# Fitting a minibinder to a molybdopterin synthase sulfur carrier subunit

The surface covered by this binder was a largely hydrophobic stretch of strands, flanked by loops and the C-terminal tail, on the molybdopterin synthase sulfur carrier subunit from Gammaproteobacteria. The 93-residue helical minibinder laid its first helix across that surface, with the second alongside.

Target sequence: MARVIMNSFLRDALGDAGSTLDPAGNLEIPVTSMRGLFTALDAEYPGCRNALSSAAVAIDGDIYTDALIEPLNETSEVVFIPAIEGG

Starting binder: SRRMLVLKVQYKISKVANRANQYASKKFKGLPKEVMKRFTKHADNVVADIENRMMDLVKNGSDEDLRKLLDSIESEIMTKSRAFVDKELKAHN

Predicted starting complex, target first:
Amino acid sequence: MARVIMNSFLRDALGDAGSTLDPAGNLEIPVTSMRGLFTALDAEYPGCRNALSSAAVAIDGDIYTDALIEPLNETSEVVFIPAIEGG
Amino acid sequence: SRRMLVLKVQYKISKVANRANQYASKKFKGLPKEVMKRFTKHADNVVADIENRMMDLVKNGSDEDLRKLLDSIESEIMTKSRAFVDKELKAHN
């Protein structure tokens, strides 16, 4: 299962259901790609794909601004990073 | 690049804040859920303050200022988190 690290950005992106999530808990999602992860998250939390669409993604500490094609495995750690407009 | 440095700052904030929430959750085991909710609000405010300072440095500071912020994130978040936890635990003794 890929692990998605909980942060306030993710909680907000998951909508009303996200506000009930344990801030100390991470999500464990059985997926093999970032595309699969976005699909699985949006199925459980409708609308979150749009909310996360502009985010950067860290996969095992490597930061991607477009991670959609990146593979995931059972040891993968994913962090969604809010994009800062303009700098 | 400066963009990558900013992303590293935000990544570090996320990782440390997650560790701080896990630390507090373990310390508050068996206490009312309201205690952890107060901690989470406090932690989110600490994060917001660091993010605001990061944004100011993007506009008005140097890359070295951003690297110094990056290096301070773990100590600031964890020190403030431990202090908040200690205060809450004393209130429940």

Every structure and binding outcome here was computed, and none was measured. Each mutant was built on the best design so far, the baseline, and compared with it. Mutations always refer to the binder.

## Helix 1 along the strands and tail

Swapping in R3K and Q10V gave a weaker predicted binder. R3 had only grazed the target's T65, and lysine made no steady contact. Q10 had packed against the target's I81 and I84 and hydrogen-bonded to the backbone of P82. Valine touched all three, but it cannot form that bond, and its branched side chain tends to sit poorly in helices. This pair alone could not show which mutation was responsible.

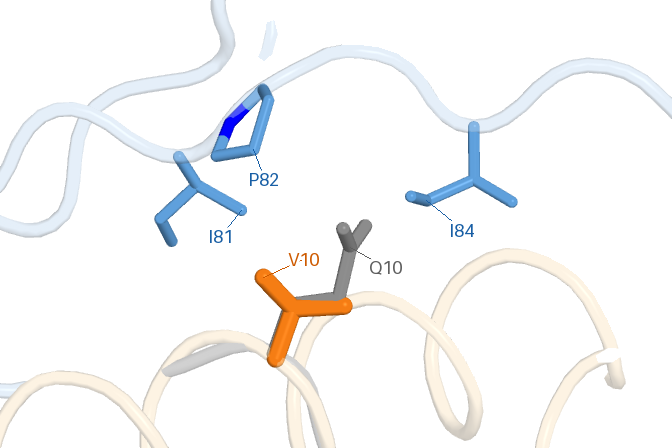
Q10V beside the target's I81, P82 and I84, with the old side chain gray, the new one orange and target residues blue. Only one of the repeated predictions is pictured each time, with dashes for its possible hydrogen bonds; the description keeps to bonds found in a majority of the models.

Introducing L7V and Q22V lowered the predicted affinity. V7 kept leucine's contact with the target's I63 and added I81, while V22 lay against the target's A24 as glutamine had. The contacts did not explain the drop, though two more valines may have strained the helix.

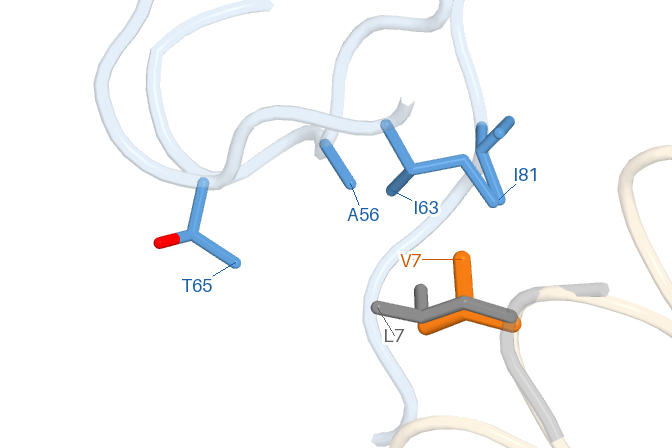
L7V with the target's A56, I63, T65 and I81.

The Q10A variant was expected to bind about as well as the baseline, and was not kept. Alanine gave up the backbone hydrogen bond and only brushed the target's I81 and I84. That bond therefore looked dispensable, and losing it was a poor explanation for the first mutant.

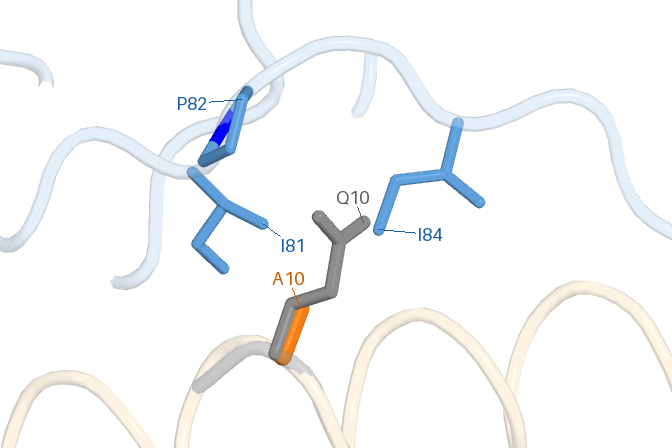
Q10A with the target's I81, P82 and I84.

With R3Y and V6D swapped in, modelled binding matched the baseline, which stayed in place. Tyrosine settled against the target's T65, while aspartate lost most of valine's contact with the target's I84. Either both positions mattered little, or a gain offset a loss.

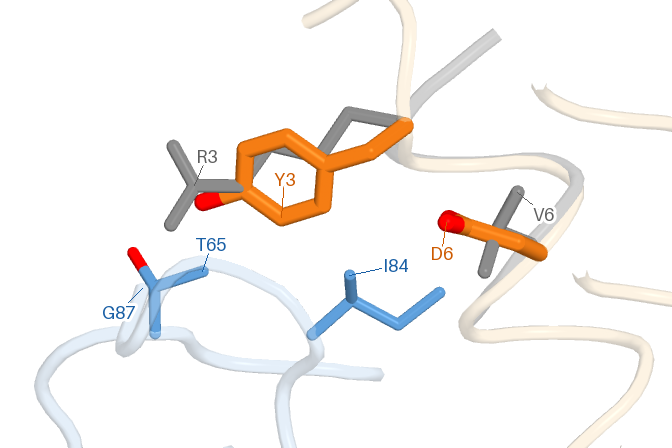
R3Y and V6D with the target's T65, I84 and G87.

## The middle of helix 1

Introducing S14H raised the predicted affinity, and this mutant became the baseline. Serine had touched and hydrogen-bonded to the target's N7. Histidine did both and also reached the target's P82, while the binder's K15 gained packing against the target's V79. The ring probably helped by offering a flat face to proline while remaining polar enough for asparagine.

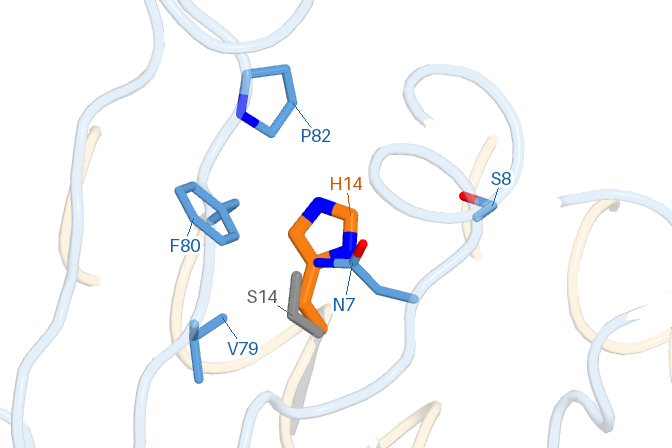
S14H among the target's N7, S8, V79, F80 and P82.

The Y11V variant was predicted to bind less avidly than the baseline. Tyrosine had spread across the target's A58, G61, V79 and I81. Valine held on to A58 and I81 and picked up I63, but lost G61 and V79. A broad ring can lie close over small residues such as alanine and glycine, and valine was probably too short to cover the patch.

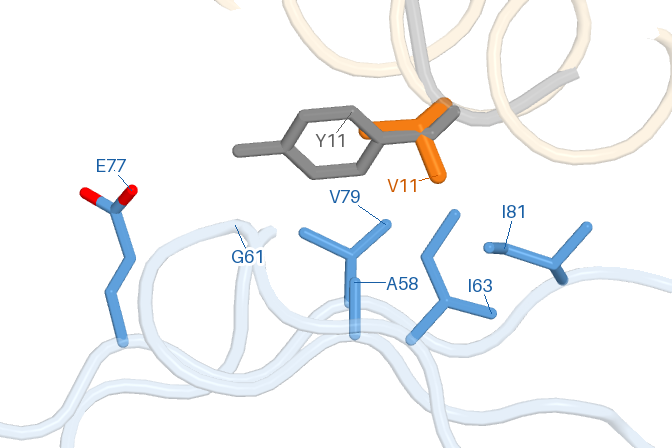
Y11V over the target's A58, G61, I63, V79 and I81.

## Helix 2 opposite the target's P82

Swapping in E51Y produced a stronger predicted binder, and the tyrosine was carried forward. Glutamate had made no steady contact with the target, whereas tyrosine just reached its P82. Aromatic rings pair well with proline, but such a light touch offered only a partial explanation. Removing a charge near a hydrophobic surface may also have helped.

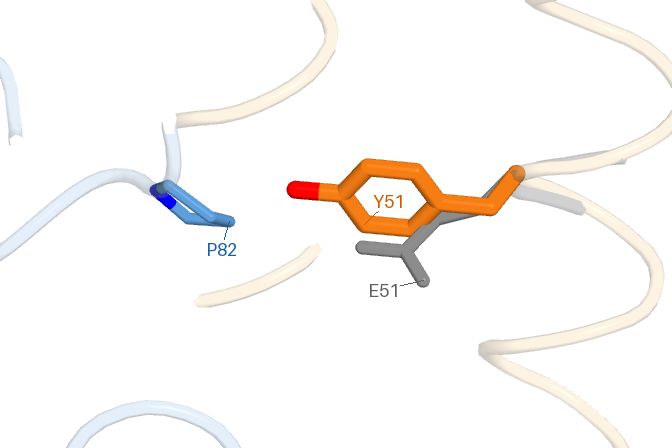
E51Y near the target's P82.

Introducing Y51M into that new baseline reduced the computed affinity, so tyrosine stayed. Methionine lost touch with the target's P82, although the binder's K15 gained packing against the target's E77. Since methionine is also uncharged, removing the charge seemed insufficient to explain tyrosine's advantage, which pointed to the ring itself.

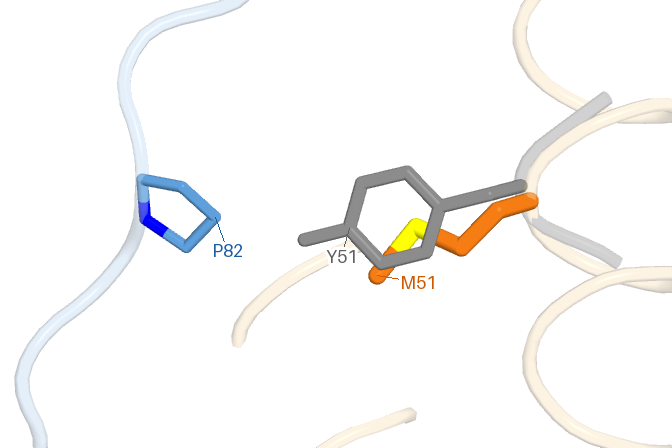
Y51M near the target's P82.

## The start of helix 1

The R3K variant was predicted to bind about as avidly as the baseline, and arginine was retained. As before, the faint contact with the target's T65 disappeared. This made Q10V the likelier cause of the first mutant's decline, although the baseline had changed in between.

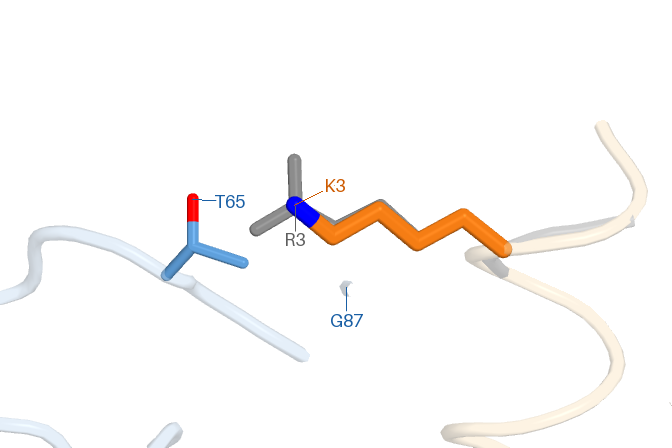
R3K with the target's T65 and G87.

Swapping in M4I and L7W left the binder weaker in the prediction. M4 and L7 had both rested on the target's I63. Isoleucine at position 4 lost steady contact, while tryptophan kept I63 and extended to the target's T65. The lost methionine contact or the bulky ring could have been responsible, and neither mutation was tried alone.

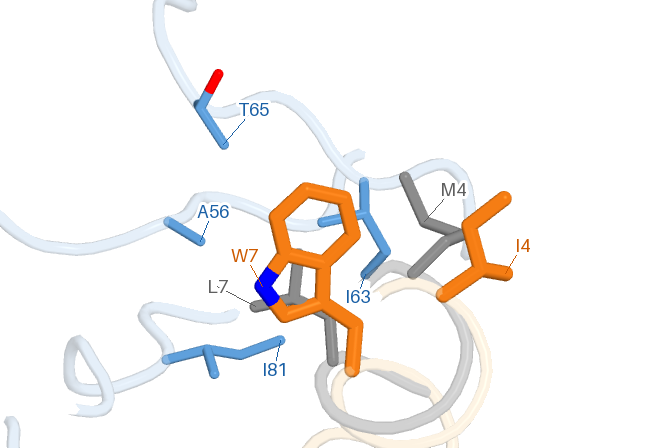
M4I and L7W with the target's A56, I63, T65 and I81.

## Helices 1 and 2 against the tail and loops

Introducing M54H lowered the modelled affinity. Methionine had packed against the target's I84, which histidine barely reached. A flexible, nonpolar chain can mould itself to an isoleucine, and the rigid, more polar ring was probably a worse fit for this spot.

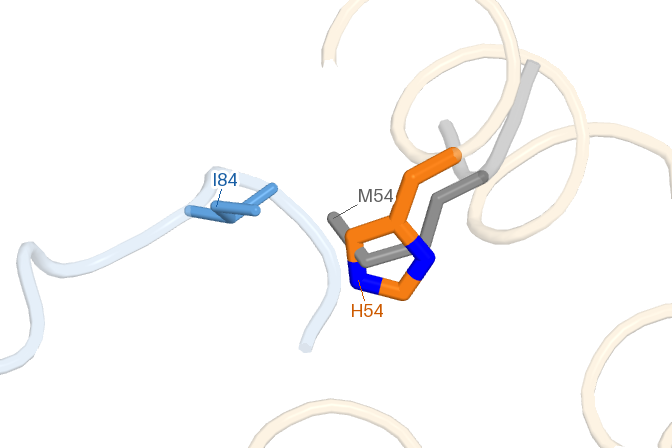
M54H beside the target's I84.

The variant with N21V and T40S was expected to bind more avidly than the baseline, and both mutations were carried forward. N21 had touched the target's P23 and A24, while valine touched only A24. Serine kept threonine's contact with P23, and the binder's Q22 gained a hydrogen bond to the backbone of A24. The smaller side chains may have let this loop settle more favorably against the binder, but neither mutation could be credited alone.

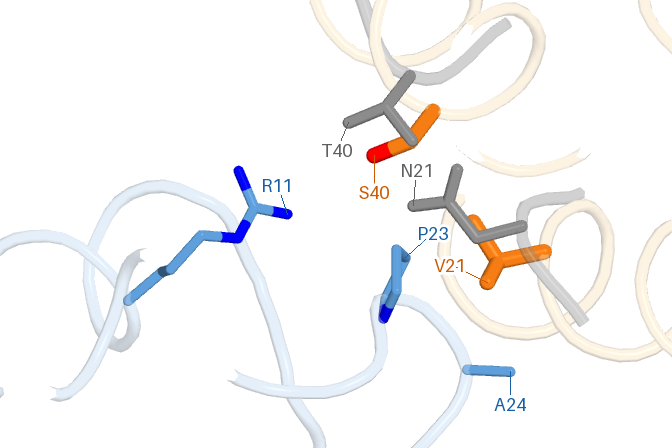
N21V and T40S with the target's R11, P23 and A24.

## In and around the helix 1 contact face

Swapping in K8Y left predicted binding level with the baseline, so lysine stayed. Tyrosine turned a glancing contact with the target's I63 into real packing, but the binder's M54 stopped packing against the target's I84. The two changes may have cancelled. Alternatively, M54H may have suffered more from the histidine itself than from the missing contact.

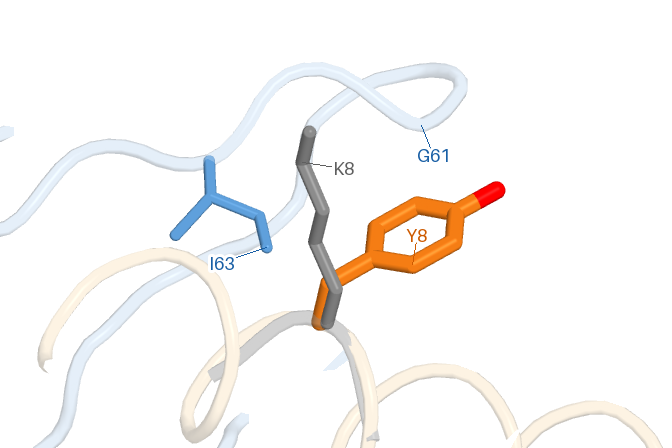
K8Y with the target's G61 and I63.

Introducing D63E preserved the computed affinity, and the mutation was not adopted. This binder position lay on helix 3, where neither aspartate nor glutamate made steady contact with the target. A conservative change there had little to act on.

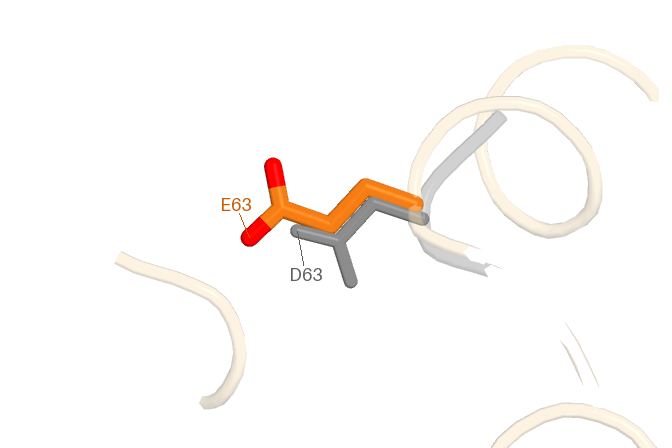
D63E, with no target residue close enough to be drawn.

The Q10K variant was predicted to bind less avidly than the baseline. Lysine kept the packing on the target's I81 and the hydrogen bond to the backbone of P82, but lost I84. The binder's M54 and M55 lost I84 too, while its L7 gained the target's A83. Because alanine had been tolerated here with very little contact, the likelier problem was a long, charged side chain disturbing the wider hydrophobic packing around the tail.

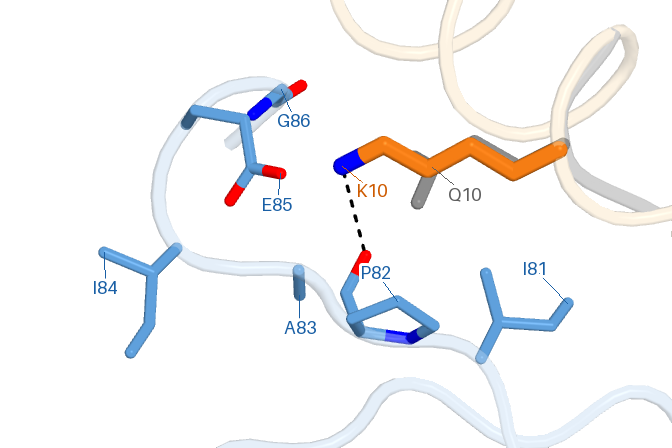
Q10K beside the target's I81, P82, A83 and I84.

With K8V swapped in, the binder was expected to bind just like the baseline, which again stood. Valine skimmed the target's I63 much as lysine had. With lysine, tyrosine and valine all faring alike, position 8 appeared tolerant.

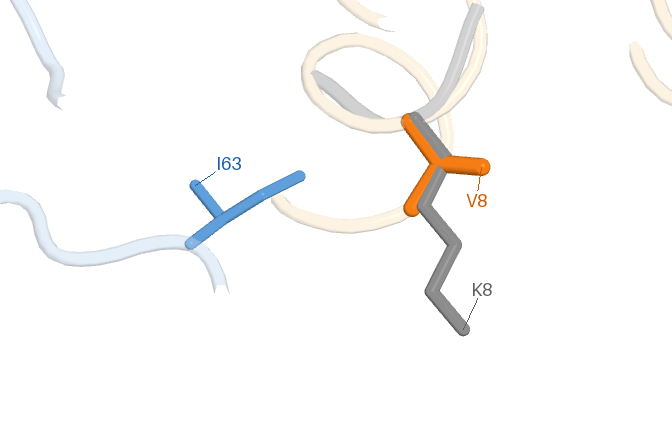
K8V beside the target's I63.

## What this surface wants from a binder

The best design carried S14H, N21V, T40S and E51Y. It was predicted to bind far better than the start, with a confidently modelled interface.

Best binder: SRRMLVLKVQYKIHKVANRAVQYASKKFKGLPKEVMKRFSKHADNVVADIYNRMMDLVKNGSDEDLRKLLDSIESEIMTKSRAFVDKELKAHN

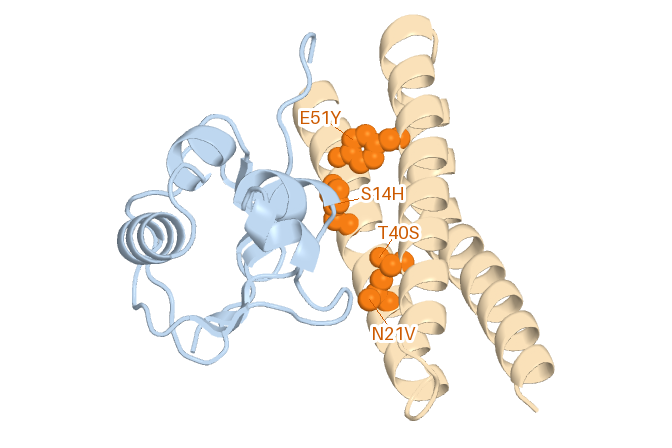
The whole final complex, with the target pale blue, the binder pale orange and side chains that differ from the start as orange spheres.

The predictions favored broad coverage of the target's strands, with the binder's Y11 over A58, G61, V79 and I81, and its M4 and L7 against I63. They also favored rings around the target's P82. The binder's H14 and Y51 both packed against it in the final model, where H14 still touched the target's N7 but no longer hydrogen-bonded to it. The target's I84 was covered by the binder's Q10 and its flexible, nonpolar M54 and M55.

At the target's P23 and A24 loop, the favored pair was the binder's V21 and S40, supported by Q22 and M36. Polar contacts completed the interface, although no mutant tested them: the binder's K15 and D44 formed salt bridges with the target's E77 and R11, respectively, and its N18 hydrogen-bonded to the target's N26 and M6 backbone.

In the binder, the predictions argued against shrinking Y11 to valine, replacing Y51 with methionine, and placing histidine at 54 or lysine at 10. Valine at 10 and the changes at 4, 7 and 22 were disfavored only in pairs. Positions 3, 8 and 63 offered little to gain with the side chains tried.